Client: The target is a TRAM domain-containing protein from a Bacteroidales bacterium: MLTGLSHKKHEEFLLLNKDTVAGVLFEKTRSEGMITGYTGNYIRVEYPWNSALAGTIKKVRLKDLSGENRMSIDIID

The starting antibody Fv is: VH: EVQLVESGGGLVKPGGSLRLSCAASGFTLSDYTMSWVRQTPEKRLEWVATIYYRLGEGYFPDSVQGRFTISRDNAKNSLYLQMNSLRAEDTAVYYCARLERFENSLTFKSWGQGTTVTVSS VL: DIVMTQTPLSLSVTPGQPASISCKSSQSLDASDGIISLNWYLQKPGQSPQLLIYLVSNRASGVPDRFSGSGSGTDFTLKISRVEAEDVGVYYCLQQQALPLTFGGGTKVEIK

The predicted pose of the binder on its target:
């Protein structure tokens, strides 16, 4: 019950960032055909694997929740 | 046994619309990343759309972006490709494919038999 | 977009002889995690494409050991050590390192 409330508040925080623009540092590895990365305020994002993204910083627009504590993005750069 | 059966192909005029269906059996479709791949009359293979199971969003090449959408109906265990504003160059056999994980990459493994779309005046 | 170029466009092979198919990418397919998503497919006459080789060099289940794949960077090769009648069809390479996913143009293999 208290765990469910904590998850709801975290999701609300993520959704406050919907449609904002942020810089993302992409990780160098993939999982299940996806690449993940982090914004400067530690929002985890995910996107289809692209070897050219790995280890780079890109400007993105945050979209929606895409899984457990992750957001989908559009790459602006 | 994994099976994918495409349907909904046919003859359509330029500018028209068509909805392709892919009925899946032997697995739960929503647990897998799924794609549409087409084969032109010249026998070239072209990626058309992917829906990533985790993301729930469709990804498309520029040639069909804005005209095609990909979706699924979990109750019917089916994948759909909605094709609008069809052009002659969309003429092809359309395959439904399931992606498999090998290491951390995804690979087309299971394919349906295809359904033919012809766009002609 | 990553352009995949296959050569030759067709092969006519005497049964029992080797065959070699080249696939070249317009950009390196090397990746920071050491995984190269370059796959090979065979489409036999009247059939759907079937997975032959995944991640450059791994044979899919049920694929005979006369098939082998190799390469890195921009240059990839599929070899058939001794072509058999059942190997007839069109071979395609595919890169999955970046969207859009792109196939090579195909190589038709026929028996002489």
């Amino acid at each position: 019950m208290l765990t469910g409330l904590s998850h709801k508040k975290h999701e609300e925080f993520l959704l406050l960032n919907k449609d904002t623009v942020a810089g993302v540092l992409f990780e160098k590895t993939r999982s299940e055909g996806m690449i993940t990365g982090y914004t400067g305020n530690y929002i985890r994002v995910e996107y289809p694997w692209n070897s050219a993204l790995a280890g780079t910083i890109k400007k993105v627009r945050l979209k929606d929740l895409s899984g457990e504590n992750r957001m989908s993005i559009d790459i602006i750069d | 046994e994994v099976q994918l059966v495409e349907s909904g192909g046919g003859l359509v005029k330029p500018g028209g619309s068509l909805r392709l269906s892919c009925a899946a059996s032997g697995f739960t479709l929503s647990d897998y990343t799924m794609s549409w791949v087409r084969q032109t009359p010249e026998k070239r293979l072209e990626w058309v759309a992917t829906i990533y199971y985790r993301l729930g969003e469709g990804y498309f090449p520029d040639s069909v972006q804005g005209r095609f959408t990909i979706s699924r109906d979990n109750a019917k265990n089916s994948l759909y490709l909605q094709m609008n504003s069809l052009r002659a160059e969309d003429t092809a056999v359309y395959y439904c494919a399931r992606l498999e994980r090998f290491e951390n990459s995804l690979t087309f493994k299971s394919w349906g038999q295809g359904t033919t779309v012809t766009v002609s005046s | 977009d990553i352009v995949m170029t296959q050569t030759p466009l067709s092969l006519s092979v005497t049964p029992g002889q080797p065959a070699s198919i080249s696939c070249k990418s317009s950009q390196s397919l090397d990746a920071s995690d050491g995984i190269i998503s370059l796959n090979w497919y065979l489409q036999k006459p009247g059939q759907s494409p079937q997975l032959l080789i995944y991640l450059v060099s791994n044979r899919a289940s049920g694929v005979p050991d006369r098939f082998s794949g190799s390469g890195s960077g921009t240059d990839f090769t599929l070899k058939i050590s001794r072509v058999e009648a059942e190997d007839v069809g069109v071979y395609y390479c595919l890169q999955q390192q970046a969207l859009p996913l792109t196939f090579g143009g195909g190589t038709k293999v026929e028996i002489k």

Consultant: The structures, and every verdict on whether binding rises, falls or holds, are computed rather than measured.

Client: For the first round, which way does binding move with H:L55→W + H:L106→S + L:I35→V?

Consultant: Sharply downward, by prediction. I number each chain sequentially, with H: for heavy, L: for light and no prefix for the target. In CDR-H2, H:L55 lies against M34, E46 and P48, and the bulkier tryptophan loses P48. In CDR-H3, H:L106 covers E32 and G33, while serine only grazes G33. Valine preserves the contacts of L:I35 with R30. Poorer packing at the heavy-chain positions is the likely cost.

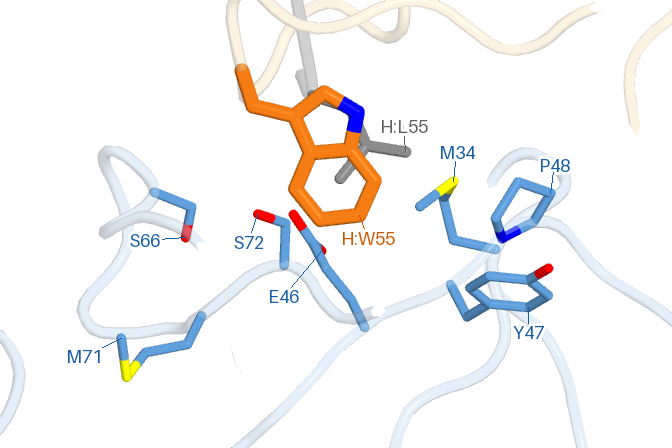
H:L55→W near M34, E46 and P48, with the old side chain gray, the new one orange and target residues blue. In every panel, a dashed line is a polar contact in that particular model; only those that persist from model to model count as bonds in the text.

Client: Would you expect H:R101→Y to help the binder engage the target?

Consultant: No, predicted engagement seems unaffected. Tyrosine still rests against E32 but cannot keep the arginine's salt bridge. H:R54 picks up a bridge to E32, which may compensate. The starting design remains the baseline.

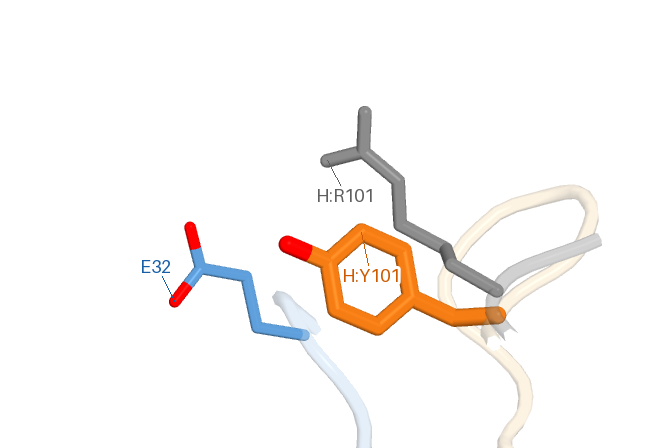
H:R101→Y beside E32.

Client: Can the H:Y59→A + L:D33→G variant out-bind the baseline?

Consultant: No, it is predicted to fall far short. In the baseline, H:Y59 leans on P48, and L:D33 in CDR-L1 touches T29 and pairs with R30. The substitutions strip away both a ring and a charge, but the variant has no reliable modelled pose, so its contacts are unknown.

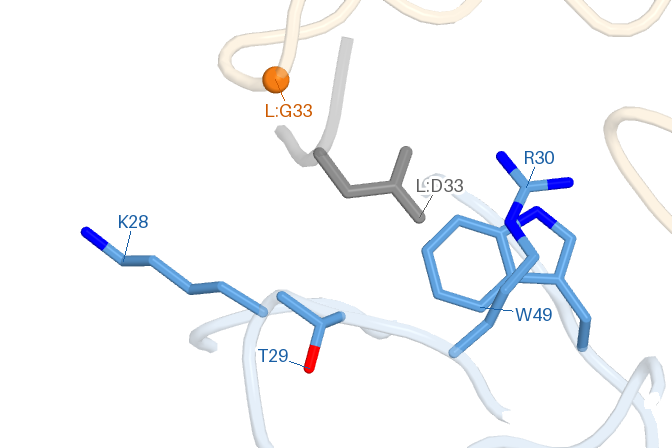
L:D33→G near T29 and R30, with the variant overlaid on the earlier design's pose.

Client: Is the binder improved by H:R54→Y + L:L99→E?

Consultant: It appears not; computed binding worsens. H:R54 forms a salt bridge with E46, despite the positive R70 nearby, and tyrosine gives that up to lie against E32. In CDR-L3, glutamate still touches P48, but puts a charge where leucine offered a nonpolar surface. Either could hurt.

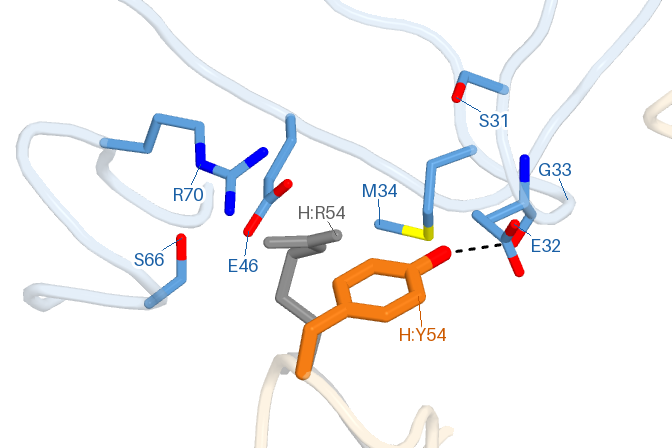
H:R54→Y among E32, E46 and R70.

Client: Suppose H:Y59→V were introduced alone. What would happen to binding?

Consultant: It would probably weaken. Valine scarcely reaches P48, and hydrogen bonds from H:E57 to S72 and from L:Q97 to W49 disappear. Aromatic rings stack well on proline, so this lone substitution suggests the tyrosine's ring and reach matter.

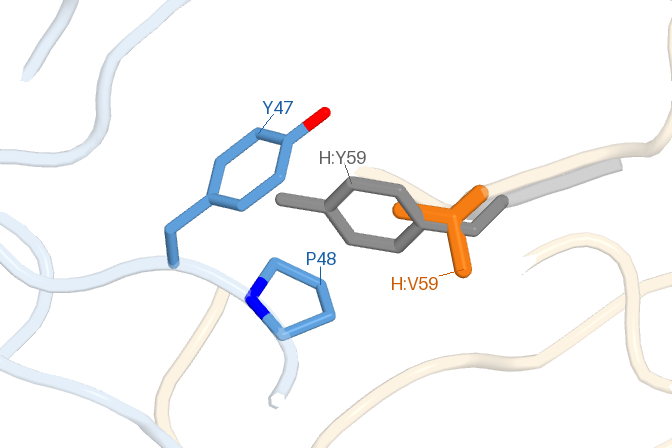
H:Y59→V beside Y47 and P48.

Client: Is H:Y52→N + L:A31→Y + L:Q96→N worse at binding than the baseline?

Consultant: Yes, much worse in the prediction. H:Y52 touches M34 and P48, and asparagine keeps only M34. L:Y31 reaches well beyond alanine, bonding to the K28 backbone and meeting W49, S51 and A54, while neighboring L:S32 loses its own bond to K28. Position L:96 only brushes W49 either way. The cause is unclear, but new contacts evidently guarantee nothing.

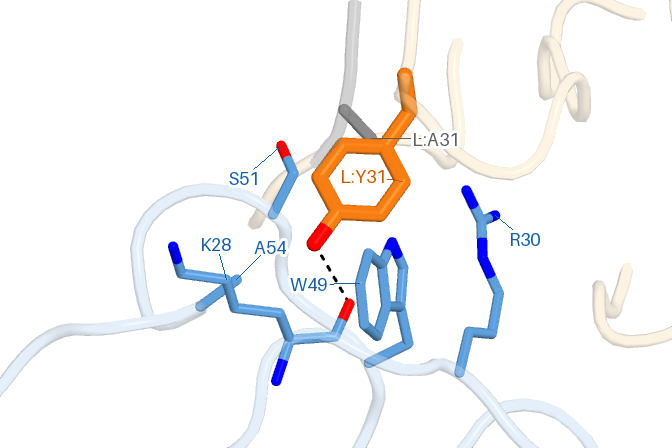
L:A31→Y among K28, W49, S51 and A54.

Client: In which direction does H:Y53→R + H:E57→S + L:S37→D take binding?

Consultant: Upward; predicted binding improves, and this becomes the baseline. Two hydrogen bonds turn into salt bridges, H:R53 with E32 and L:D37 with R30. Serine at H:57 surrenders the glutamate's links to K63 and S72, while H:R54 gains a bridge to E68. Better charge matching plausibly outweighs the loss, though no single substitution can take the credit.

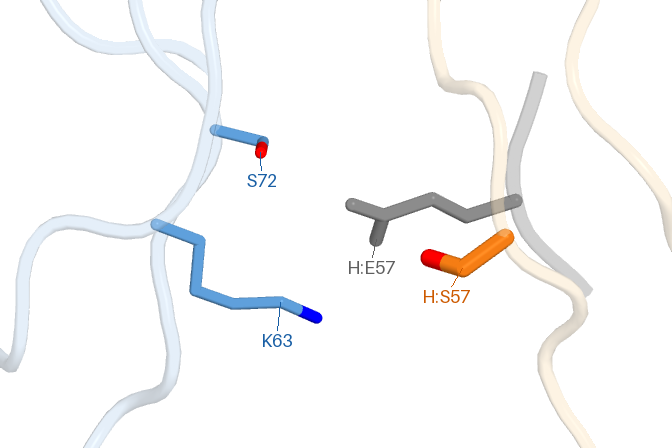
H:E57→S near K63 and S72.

Client: Should H:Y59→M + H:R101→K + H:S105→H help engagement?

Consultant: No, it should hinder it, according to the prediction. H:Y59 now spans Y47 and P48, whereas methionine reaches only P48. Lysine makes a bridge to E32 that H:R101 lacks in this baseline, and histidine, like serine, merely skims R30 and G33. Given the valine result, I suspect the missing ring.

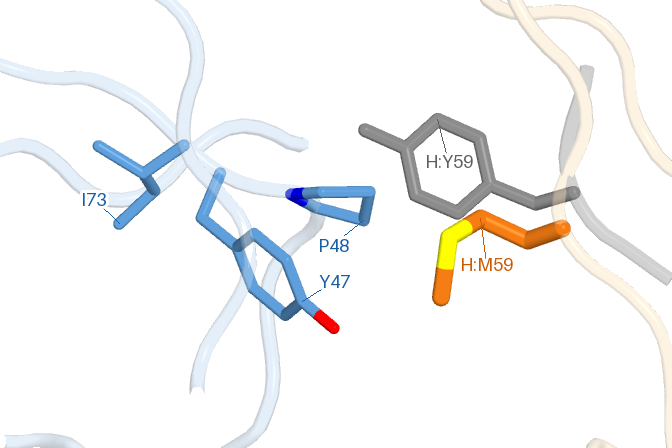
H:Y59→M beside Y47, P48 and I73.

Client: Could H:S105→N + L:A98→F out-bind the baseline?

Consultant: Yes, it is predicted to, and both substitutions are carried forward. L:A98 hardly touches W49 and N50, but phenylalanine extends to S51 and A52, whose small side chains presumably leave room for a ring. H:N105 stays as marginal as the serine. Meanwhile, L:L99 shifts from P48 to N50, and L:D37 loses its bridge to R30.

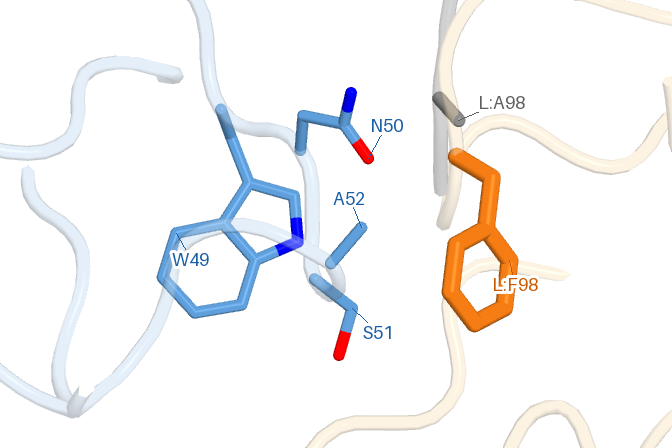
L:A98→F beside W49, N50, S51 and A52.

Client: Does H:R53→L + L:F98→Y + L:L99→F improve the binder?

Consultant: Apparently not; modelled binding declines. Tyrosine keeps the contacts with S51 and A52, and L:F99 adds P48 to N50. Leucine at H:53, however, cannot pair with E32 and finds no lasting partner, while H:R54 loses E68. The lost salt bridges are the likeliest explanation.

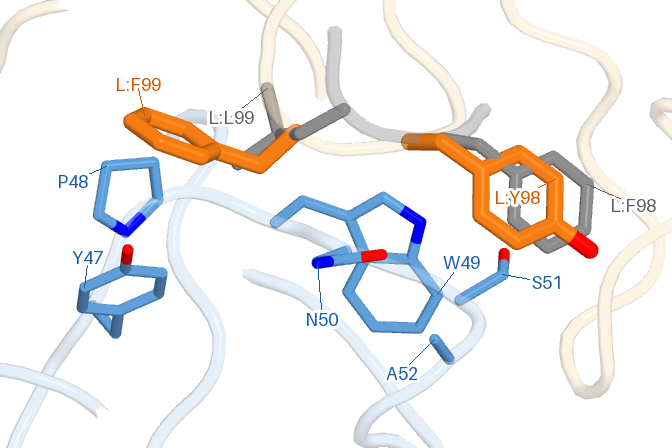
L:F98→Y + L:L99→F along the target stretch from Y47 to A52.

Client: What would happen if H:N105→S were introduced?

Consultant: Probably little change in binding, so H:N105 stays. Both residues only graze R30 and G33, although the reversion restores the contacts of H:N104 and L:D37 with R30. This points to L:F98 as the source of the earlier predicted gain.

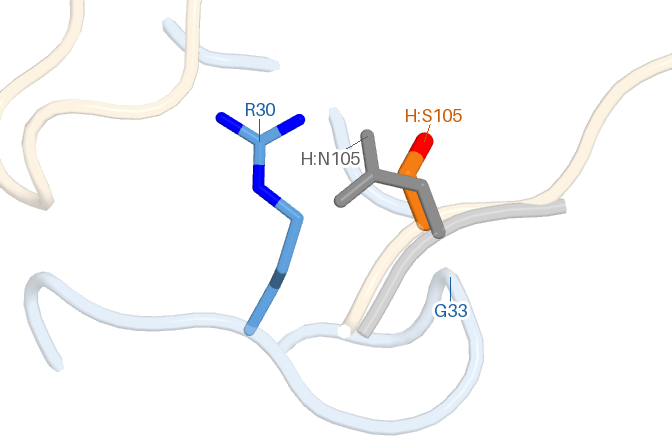
H:N105→S near R30 and G33.

Client: Is the H:Y52→T variant a worse binder than the baseline?

Consultant: No, it is predicted to be better, and becomes the new baseline. Threonine trades the ring's packing on M34 and P48 for a hydrogen bond to S66. H:R53 gains a bridge to E46, though it comes near R70, and H:R54 leaves E46, E68 and R70 for E11. The smaller residue seems to let CDR-H2 settle differently. Asparagine here came with two other substitutions, so that round says little about size alone.

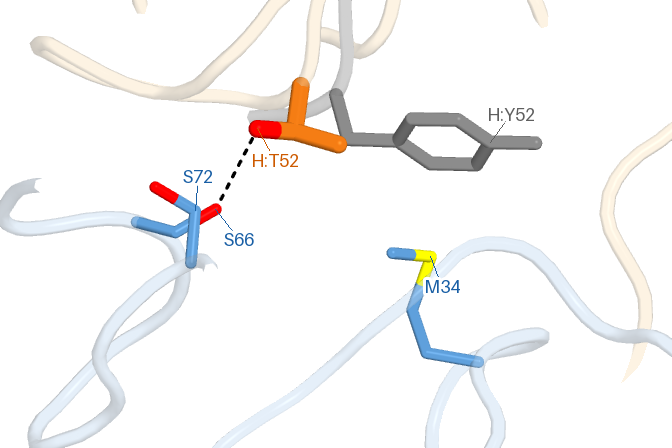
H:Y52→T near M34, S66 and S72, with the old binder overlaid on the new pose.

Client: Which way does binding go with H:Y59→W + H:L106→N + L:D33→E?

Consultant: Steeply downward, as computed. Tryptophan keeps Y47 and P48 and adds S72, but lacks the hydrogen bond H:Y59 now makes to the I73 backbone. Asparagine loosens the leucine's contact with G33. L:E33 retains the R30 bridge and reaches W49, while L:S32 loses its bond to K28, perhaps displaced by the longer acid. All three may contribute.

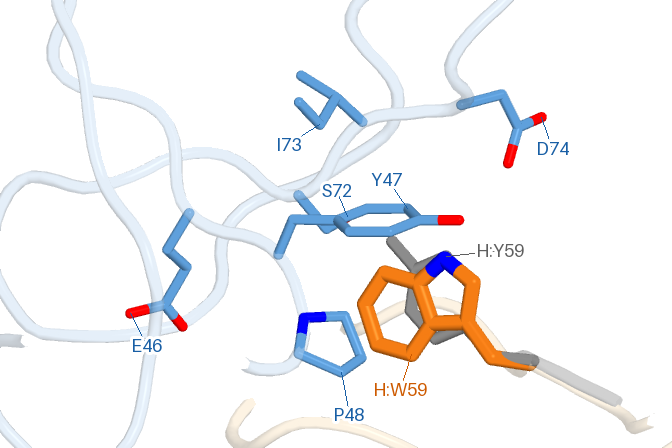
H:Y59→W among Y47, P48, S72 and I73.

Client: Would you expect H:T52→S + H:N104→R to help?

Consultant: No, I expect weaker engagement. Serine has a hydroxyl too, yet fails to hold S66, and the CDR-H2 arginines largely revert to their earlier partners. Threonine's methyl may help orient that hydroxyl. H:R104 keeps the asparagine's contacts with R30 and G33 and adds a backbone bond to E32, but brings a positive charge against R30, which could also be costly.

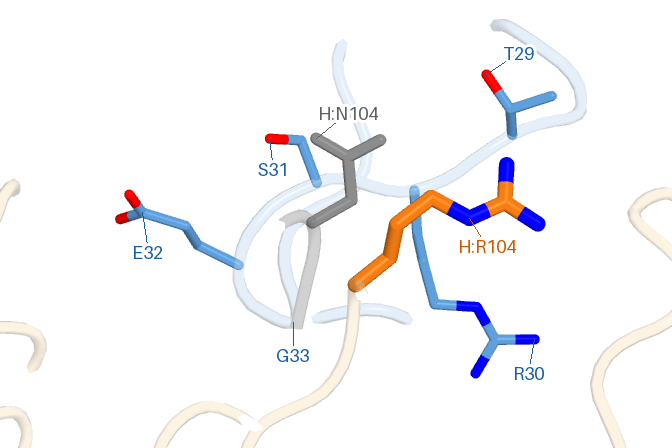
H:N104→R beside R30, E32 and G33.

Client: Can L:Q97→E + L:F98→A beat the baseline?

Consultant: No, its predicted binding falls short. Glutamate still hydrogen-bonds to W49 and S51, but loses the glutamine's bond to R30. Alanine abandons S51 and A52 and only brushes W49, undoing the packing that came with the earlier gain.

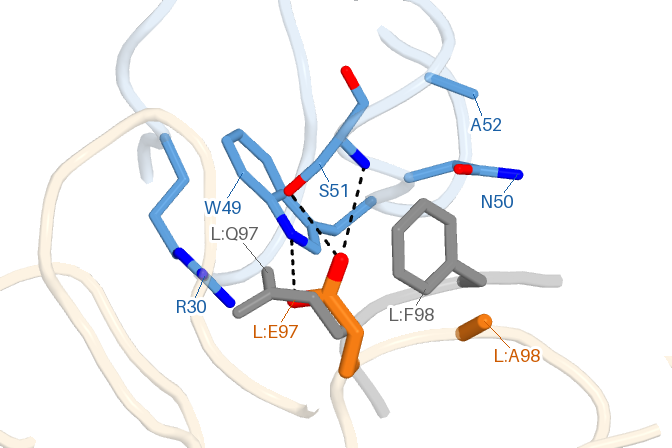
L:Q97→E + L:F98→A near R30, W49, S51 and A52.

Client: Is the binder improved by H:L106→F?

Consultant: It appears not; predicted binding is about the same. The ring covers E32 as well as G33, but H:R101 loses its hold on E32 and H:N104 its backbone bond to G33. These may cancel out, and leucine stays.

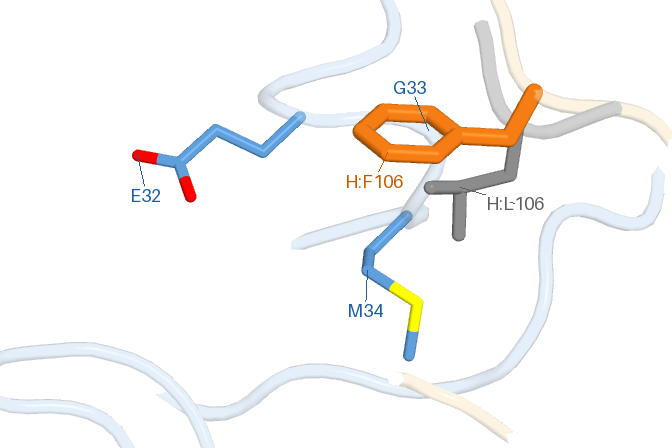
H:L106→F beside E32, G33 and M34.

Client: Suppose we introduce H:L55→I + H:N104→Q + H:N105→D. What happens to binding?

Consultant: Probably very little, and the baseline stands. H:L55 now sits against D64 and bonds backbone to backbone with L65, and isoleucine does likewise. Glutamine preserves the R30 and G33 contacts and adds a bond to the E32 backbone. H:D105 turns a glancing contact into a salt bridge with R30, which may add little because that arginine already has acidic partners.

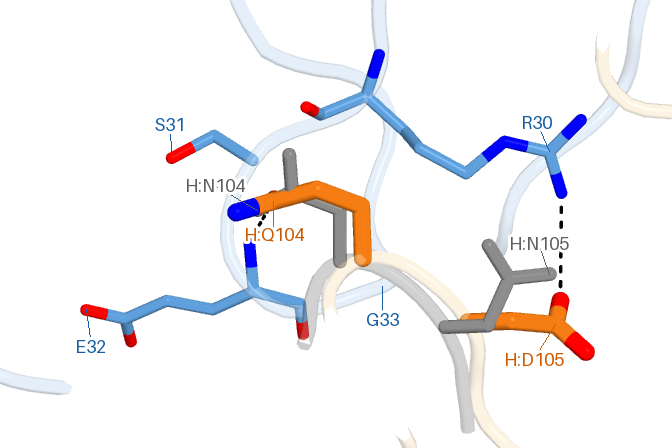
H:N104→Q + H:N105→D near R30, E32 and G33.

Client: Is L:Q97→E alone worse than the baseline?

Consultant: No, it is predicted to be equivalent, and is not kept. The hydrogen bond to R30 becomes a salt bridge, and bonds to W49 and S51 persist. Since glutamate is tolerated alone, the loss in the paired round probably comes from removing L:F98.

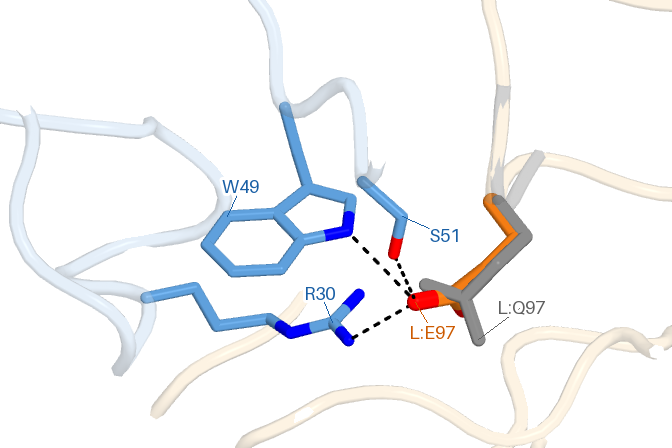
L:Q97→E among R30, W49 and S51.

Client: Which design comes out best overall?

Consultant: The one carrying H:Y52→T + H:Y53→R + H:E57→S + H:S105→N + L:S37→D + L:A98→F. It is predicted to bind far better than the start, with a confidently modelled interface: VH: EVQLVESGGGLVKPGGSLRLSCAASGFTLSDYTMSWVRQTPEKRLEWVATITRRLGSGYFPDSVQGRFTISRDNAKNSLYLQMNSLRAEDTAVYYCARLERFENNLTFKSWGQGTTVTVSS VL: DIVMTQTPLSLSVTPGQPASISCKSSQSLDASDGIIDLNWYLQKPGQSPQLLIYLVSNRASGVPDRFSGSGSGTDFTLKISRVEAEDVGVYYCLQQQFLPLTFGGGTKVEIK

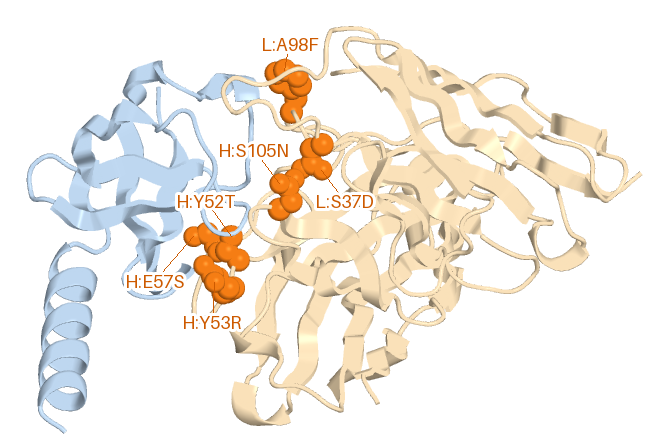
The whole final complex, with the target pale blue, the binder pale orange and side chains that differ from the start as orange spheres.

Client: What does this target want from a binder?

Consultant: The predictions favor matched charges around the loop containing R30 and E32. The acids L:D33 and L:D37 meet R30, while H:R53 and H:R101 meet E32, with H:R53 also reaching E46 and H:R54 reaching E11. H:R101 can give way to tyrosine, at least in the starting design, and further acids at H:105 or L:97 show no gain.

The best-supported individual choices are tyrosine at H:59, against Y47, P48 and the I73 backbone; phenylalanine at L:98, over S51 and A52; and threonine at H:52, bonding to S66. Leucine or phenylalanine suits H:106 beside G33, and leucine or isoleucine suits H:55 beside D64. Glutamine or glutamate at L:97 can bond to W49 and S51.

The predictions argue against replacing H:Y59 or shrinking L:F98. Less certainly, since these come in combinations, avoid small polar residues at H:106, removing the positive charge at H:53 or H:54, and changing L:D33.